# Editing a minibinder against a molybdopterin-binding protein

The target is a molybdopterin-binding protein from Bacteroidota, or possibly one domain of it. Its binding site consists mostly of strands and loops, where exposed isoleucines lie among charged side chains.

Target sequence: MKLKFILHVSLLTVFSVLNAQQNIKPTESIKVFGAVKNSITFNIDDLDKLPKTRVKDLVIYNPVGEIKDILSGMRGVLLKNALSAIQYDYEKPRELNEFYFVLKASDGYKAVFSWNEIYNTEAGNQYFIITEIQGKTLDQIPNRIIFLSAADLKTGRRYIKGLSEIEVKKAD

Starting minibinder, 70 residues: EEASRAGANALQREIRRLIEQMKGASPADRDRLLKEARRLIREMDRLRRGEDDDDDYDRYLDFDDDEDDG

Modelled complex:
Amino acid sequence: MKLKFILHVSLLTVFSVLNAQQNIKPTESIKVFGAVKNSITFNIDDLDKLPKTRVKDLVIYNPVGEIKDILSGMRGVLLKNALSAIQYDYEKPRELNEFYFVLKASDGYKAVFSWNEIYNTEAGNQYFIITEIQGKTLDQIPNRIIFLSAADLKTGRRYIKGLSEIEVKKAD
Amino acid sequence: EEASRAGANALQREIRRLIEQMKGASPADRDRLLKEARRLIREMDRLRRGEDDDDDYDRYLDFDDDEDDG
Repeated sequence: MKLKFILHVSLLTVFSVLNAQQNIKPTESIKVFGAVKNSITFNIDDLDKLPKTRVKDLVIYNPVGEIKDILSGMRGVLLKNALSAIQYDYEKPRELNEFYFVLKASDGYKAVFSWNEIYNTEAGNQYFIITEIQGKTLDQIPNRIIFLSAADLKTGRRYIKGLSEIEVKKAD
Repeated sequence: EEASRAGANALQREIRRLIEQMKGASPADRDRLLKEARRLIREMDRLRRGEDDDDDYDRYLDFDDDEDDG
């Protein structure tokens, strides 16, 4: 038993080290591209110029409902305001119903939001790019640009550290 | 493994209890409860490290507190 346990732990440790060393590369800008007339890139300084609001303290739950973190001391920019300069590539305004966004972290983690979810629901008032957390500003945050939804039940599912890209897509 | 999982479950229950207490707490009591809850979360993370890849917990921020654990 102990020998099998030691071998099992050693094997897991080797694979865990390879995966557990997955560090989210710090991000200093976000590229917005895809089904838009022109791509947009905005950096930390651009985010600092946008209106900021206090973000309520947030418990981070994993998919099975286990508490993983408690985030506090937060200020952020609403996602709807950060994306306000997008010129969508459509012919008729009703096509906005067909648009969605893939938020991408530098390590490949992704989360999806529809245009209606952001602009046509109350939940859209709870989608933040974080500019301050626990007394630290963007230049002090290890992963730099963080996105979170304060409206989600399993808050960890769309908790994005190292946000680097937003791909704008149109259904089919 | 069962003892570690049972310990993590007990920590989860205690963390939930502390969070519930924060809802009616004074600012000073809330700060104290928050610090204790974060301490328990760090302990739980140590118990869970490397246990489950289906979990998003490795994506949370790790801000070390400067306060003494003593």

The binder's first two helices initially rest on the target's I67 and I70, while helix 3 and an acidic tail reach the target's K68, I133 and K161. All structures and binding outcomes here are computed predictions, not measurements. Each mutant is compared with the baseline, the best design up to that point.

## 1. Y57→I and D58→A

In binder helix 3, Y57 lies against the target's K68, and D58 grazes the target's K161. Predicted affinity decreases, and both edits are dropped.

The A58 backbone hydrogen-bonds to the target's K161, but I57 finds no steady partner. Losing the tyrosine's packing may outweigh the new bond, although the paired edits cannot be separated.

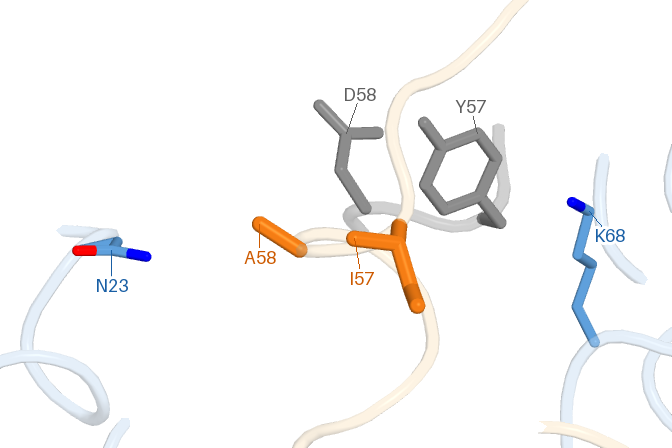
Y57→I and D58→A are shown near the target's N23 and K68, with old side chains gray, new ones orange and target residues blue. Dashes in these pictures mark polar contacts in a single prediction; a bond that most other predictions lack is treated as absent in the text.

## 2. R38→P and F63→Y

R38, in binder helix 2, hydrogen-bonds to the target's S72 and I70 backbone. The tail's F63 rests on the target's I133 and Q134. Computed binding goes down sharply, so the baseline stays.

The mutant cannot be placed reliably on the target. Proline lacks the amide hydrogen a helix needs, making distortion of helix 2 a plausible cause.

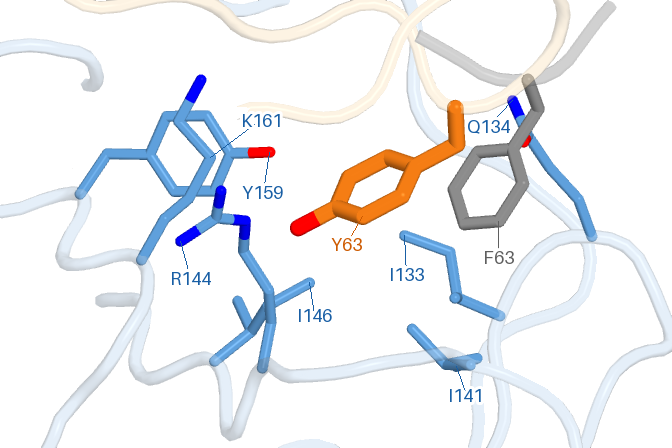
F63→Y is shown among target residues including I133, Q134 and I146.

## 3. I41→Q and D53→G

I41, in binder helix 2, nestles against the target's I67, D69 and I70. The binder's loop residue D53 has no lasting contact. This mutant is predicted to bind far worse and is discarded.

No dependable arrangement of the complex emerges. A polar amide probably suits the target's isoleucines poorly, though glycine could also loosen the binder's loop.

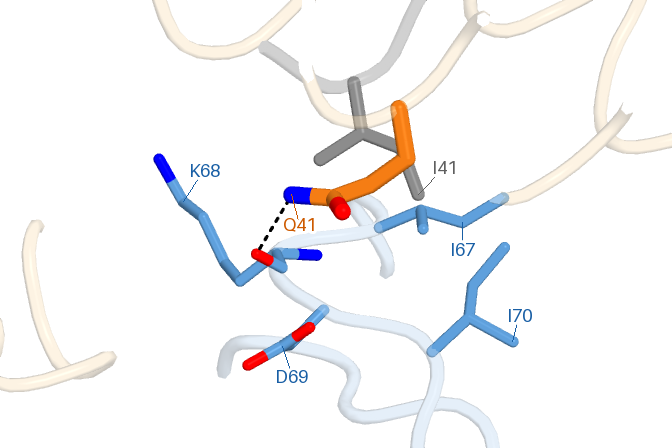
I41→Q is shown beside the target's I67, K68, D69 and I70.

## 4. E1→M and I41→A

The binder's terminal E1 has no regular partner, whereas its I41 sits on the patch around the target's I67 and I70. Predicted affinity decreases greatly, and neither edit is kept.

The bound position is again uncertain. Alanine is nonpolar but small, which suggests that position 41 must also fill enough space.

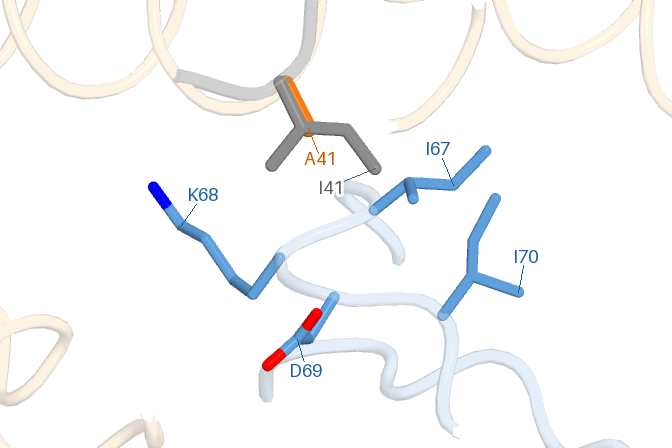
I41→A is overlaid on the earlier design's pose, beside the target's I67 through I70.

## 5. I41→Y and R59→D

The binder's I41 faces the same patch. In helix 3, R59 forms a salt bridge with the target's D107, leans on its Y109 and makes a backbone hydrogen bond to its K161. The pair is predicted to destabilize the complex severely and is rejected.

There is no trustworthy pose to inspect. Tyrosine may be too bulky, and aspartate may repel the target's D107. Taken together, the mutants at position 41 suggest a close fit for isoleucine, although each carries another edit.

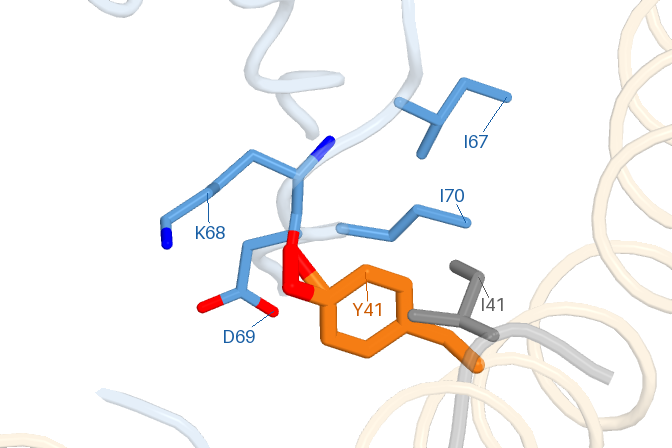
I41→Y is shown with the target's I67, K68, D69 and I70.

## 6. R30→Y and D45→N

In binder helix 2, R30 forms a salt bridge with the target's D57, while D45 has no steady contact. Computed binding goes up, and this mutant becomes the baseline.

The binder shifts. Y30 both hydrogen-bonds to and lies against the target's D57, and N45 bonds to the target's K68 backbone. Unlike aspartate, asparagine can donate a side-chain hydrogen bond, while tyrosine offers a broad packing surface. Either edit could supply the gain.

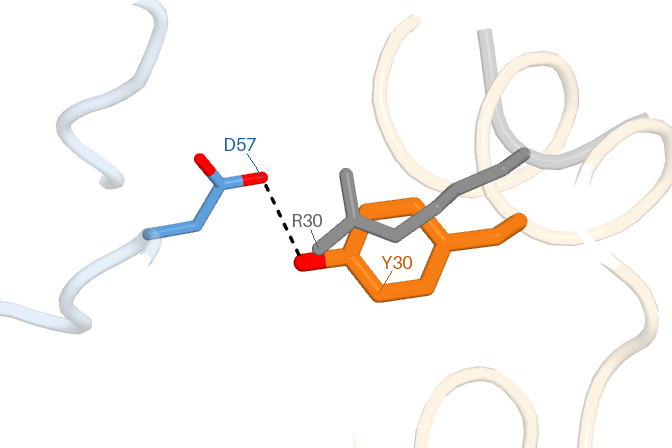
R30→Y is shown next to the target's D57.

## 7. L34→Q and M44→L

Along binder helix 2, L34 covers the target's I70, and M44 brushes the target's I67. The mutant is inferior by the score and is set aside.

Q34 retains the packing and adds hydrogen bonds to the target's D57 and S72, while L44 remains marginal. However, the binder's Y30 no longer rests on the target's D57. The new bonds may not repay that loss and the cost of stripping water from glutamine.

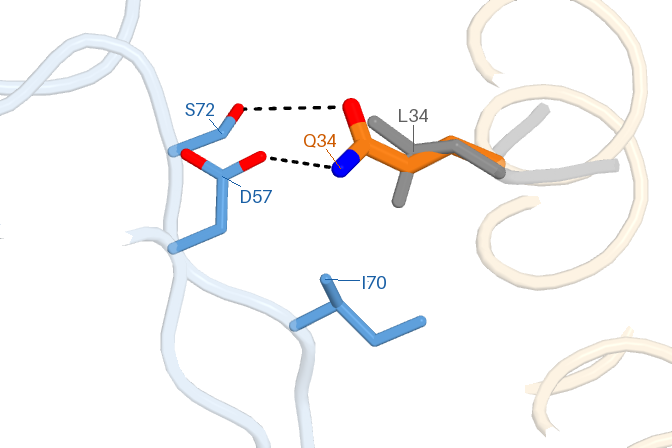
L34→Q is shown with the target's D57, I70 and S72.

## 8. Q12→H and R16→Y

In binder helix 1, Q12 lies against the target's E66 and I67, hydrogen-bonding to the latter's backbone. R16 touches the target's I67 and bonds to its G65 backbone. Predicted affinity is essentially unchanged, so the baseline stands.

In a shifted pose, H12 reproduces glutamine's contacts. Y16 keeps the packing but loses the hydrogen bond, which therefore appears dispensable here.

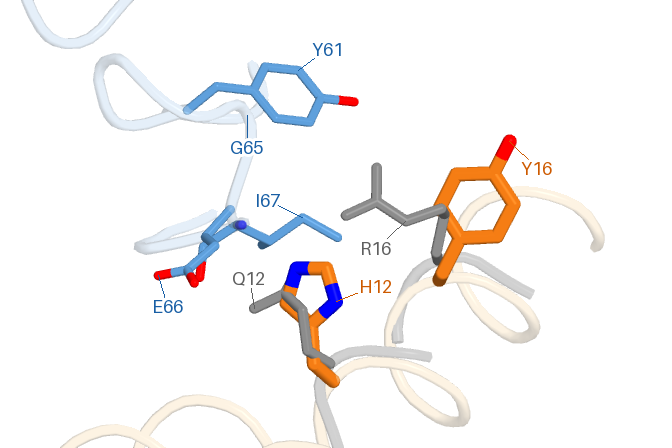
Q12→H and R16→Y are shown near the target's Y61, G65, E66 and I67.

## 9. D58→T and F63→K

The binder's D58 skims the target's K161, and the tail's F63 now rests on the target's I133, Q134 and I146. Computed binding stays about level, and the edits are not retained.

T58 meets the target's K68, while K63 has no stable contact. Either the phenylalanine contributes little or the new packing offsets its loss.

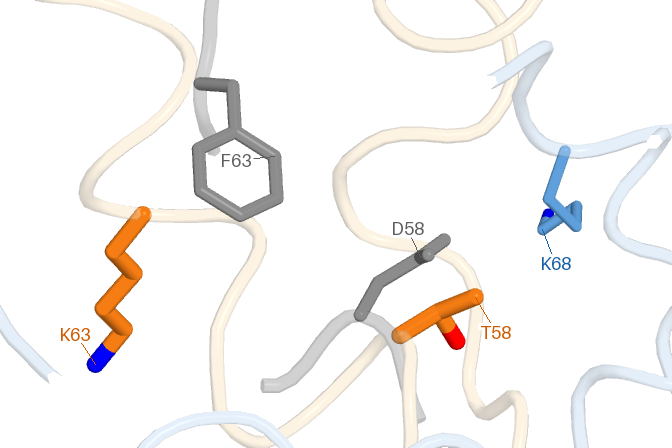
D58→T and F63→K are shown with the target's K68, the old binder overlaid on the new pose.

## 10. Y60→M and F63→Y

Y60, in binder helix 3, only grazes the target's D107, Y109 and K161. F63 occupies the patch around the target's I133. The mutant is predicted to bind about equally well, leaving the baseline in place.

As the binder moves, M60 disengages, Y63 just reaches the target's K161, and R59 stops packing against the target's Y109. This tolerance points to proline as the likelier source of trouble in mutant 2.

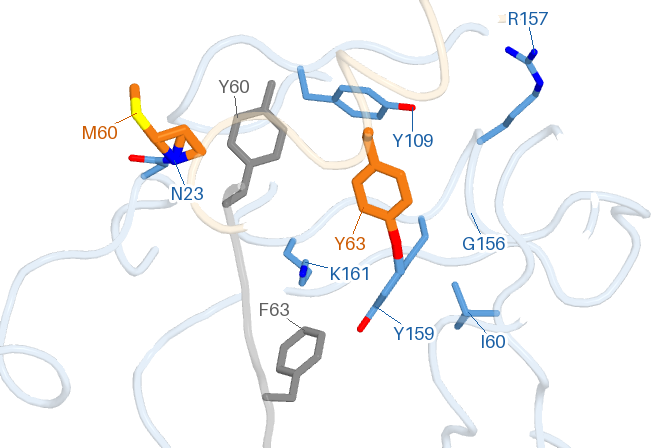
Y60→M and F63→Y are shown near target residues including Y109, Y159 and K161, the old binder overlaid on the new pose.

## 11. Y57→I and F63→G

The binder's Y57 leans on the target's K68, and F63 on the target's I133, Q134 and I146. By the score this is roughly a tie, and neither edit carries forward.

The pose shifts, and G63 makes no steady contact, again suggesting that the ring is optional. This time I57 preserves packing with the target's K68, which may explain the contrast with mutant 1.

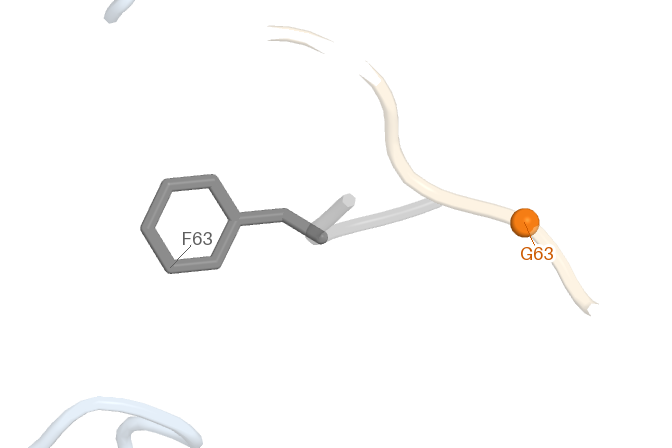
F63→G is shown with the old binder overlaid on the new pose and no target residue close enough to draw.

## 12. I19→V and D58→A

I19, in binder helix 1, contacts the target's V59, I67 and I70. D58 lightly touches the target's K161. Predicted affinity increases, and both edits enter the baseline.

The smaller V19 rests on the target's I67, and the A58 backbone bonds to the target's K161. Elsewhere, M44 gains packing with the target's K68, while R16 leaves the target's I67. The backbone bond and repacking may both help, but D58→A also appears in mutant 1, so any benefit seems to depend on context.

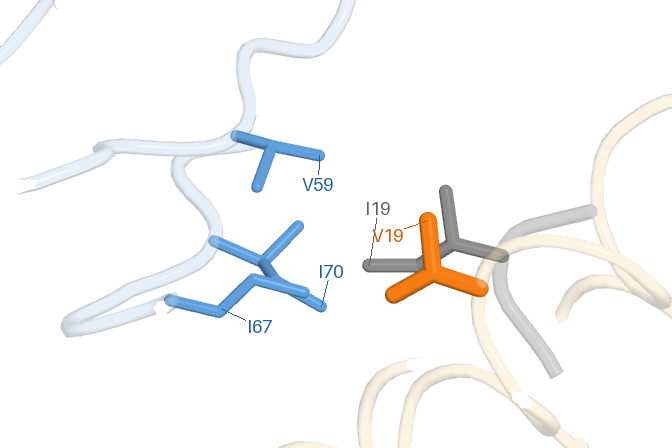
I19→V is shown beside the target's V59, I67 and I70.

## 13. Y60→Q and D66→L

The binder's Y60 now lies against the target's I60, K68 and Y159, while the tail's D66 has no regular partner. Computed binding hardly moves, and the baseline is retained.

Q60 only brushes the target's K68, and L66 stays free. In the altered pose, the binder's Y57, A58 and L61 meet the target's Y109, N62 and L71, respectively, perhaps compensating for the missing ring.

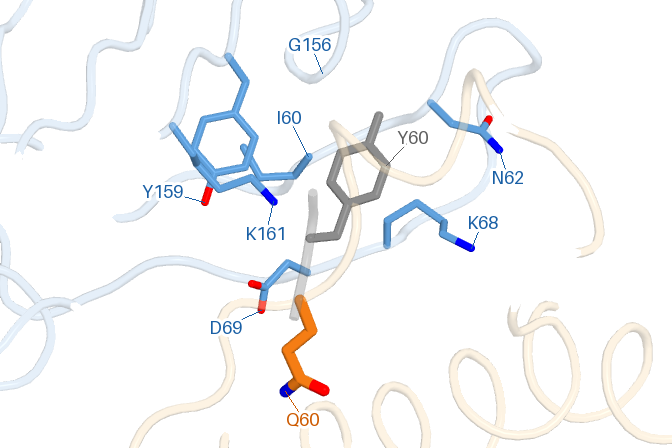
Y60→Q is shown among target residues including I60, K68 and Y159.

## 14. R16→D and L61→S

R16, in binder helix 1, hydrogen-bonds to the target's G65 backbone. The tail's L61 scarcely reaches the target's K161. This mutant is predicted to bind worse and is dropped.

The binder shifts: S61 makes a backbone bond to the target's K161, and I41 replaces M44 against the target's K68. D16 merely grazes the target's I67, on which Q12 loses both its packing and its hydrogen bond. Since tyrosine is tolerated at position 16, negative charge near the target's E66 may be what unsettles helix 1.

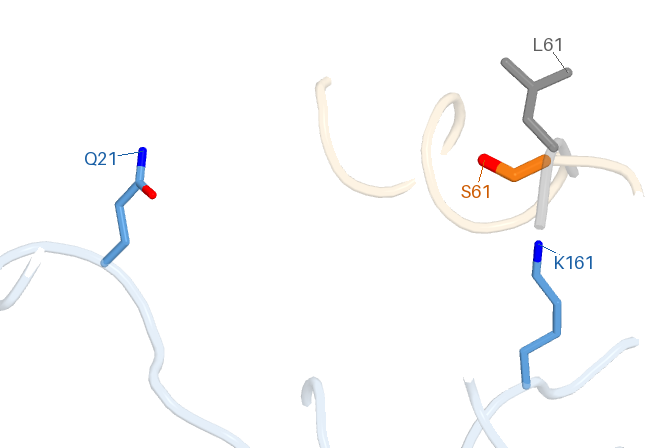
L61→S is shown with the target's Q21 and K161.

## 15. R38→T and R49→Q

In binder helix 2, R38 hydrogen-bonds to the target's I70 backbone, S72 and Q134, also resting against the last. R49 skims the target's V17, L18 and Q21. Predicted affinity holds about steady, and the edits are not adopted.

Neither new residue keeps a contact. The pose changes, separating M44 from the target's K68 and F63 from the target's I141. The contacts do not explain why these losses cost so little.

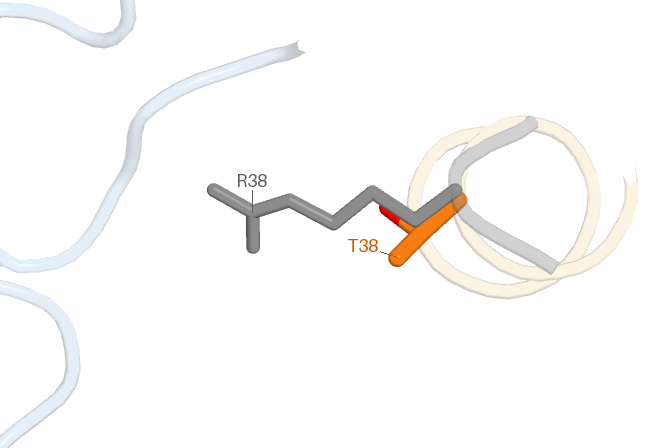
R38→T is shown with the old binder overlaid on the new pose and no target residue near enough to appear.

## 16. L61→T and D62→L

In the binder's tail, L61 grazes the target's K161. D62 lies against that lysine and forms a salt bridge with the target's R144. The edits are predicted to stabilize the complex, and both are kept.

In a shifted pose, the T61 and L62 backbones hydrogen-bond to the target's K161 and D69, respectively, and L62 settles onto the target's I133 and I146. The binder's D56 gains a hydrogen bond to the target's N62, plus packing and a salt bridge with its K68. Meanwhile, D55 loses packing with the target's N62, and F63 with the target's I141. Covering nonpolar surface while securing the backbone plausibly outweighs the lost salt bridge, though neither edit is tested alone.

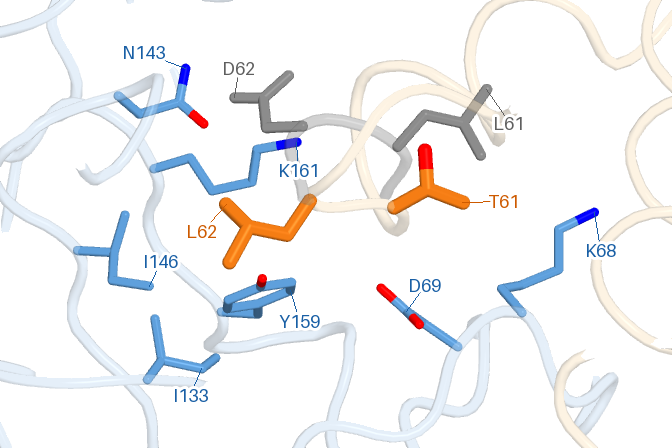
L61→T and D62→L are shown among target residues including D69, I133, I146 and K161.

## The final design and what the predictions favor

Mutant 16 is the best design overall and is predicted to bind far better than the start. It carries I19→V, R30→Y, D45→N, D58→A, L61→T and D62→L.

Final sequence: EEASRAGANALQREIRRLVEQMKGASPADYDRLLKEARRLIREMNRLRRGEDDDDDYARYTLFDDDEDDG

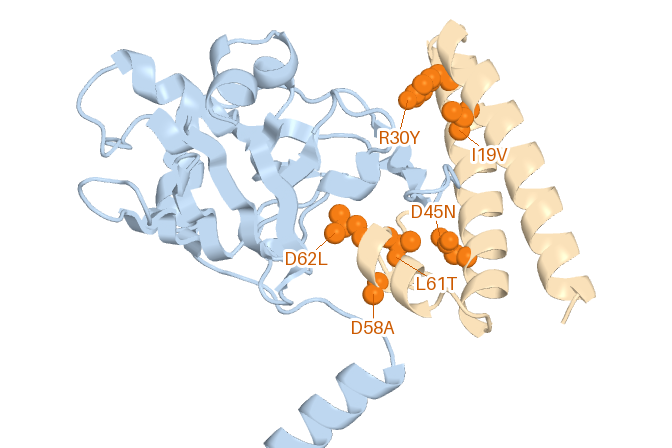
The final complex is shown with the target pale blue, the binder pale orange and side chains that differ from the start as orange spheres.

The predictions favor aliphatic side chains over the target's I67 and I70, supplied by the binder's I15, V19, L34 and, apparently most critically, I41. Around this core they favor hydrogen bonding: glutamine or histidine at binder position 12 and asparagine at 45 for the target's backbone, and tyrosine at 30 for the target's D57.

Farther along the binder, the favored arrangement has backbone bonds from A58 and T61 to the target's K161, and leucine at 62 over the target's I133 and I146. The binder's R48, D56 and R59 complement the charges of the target's E66, K68 and D107. Binder positions 60 and 63 accept varied side chains, and 38 tolerates threonine.

As far as paired edits can show, the predictions argue against making binder position 41 polar, tiny or aromatic, placing proline at 38 or glutamine at 34, and reversing the charge at 16 or 59.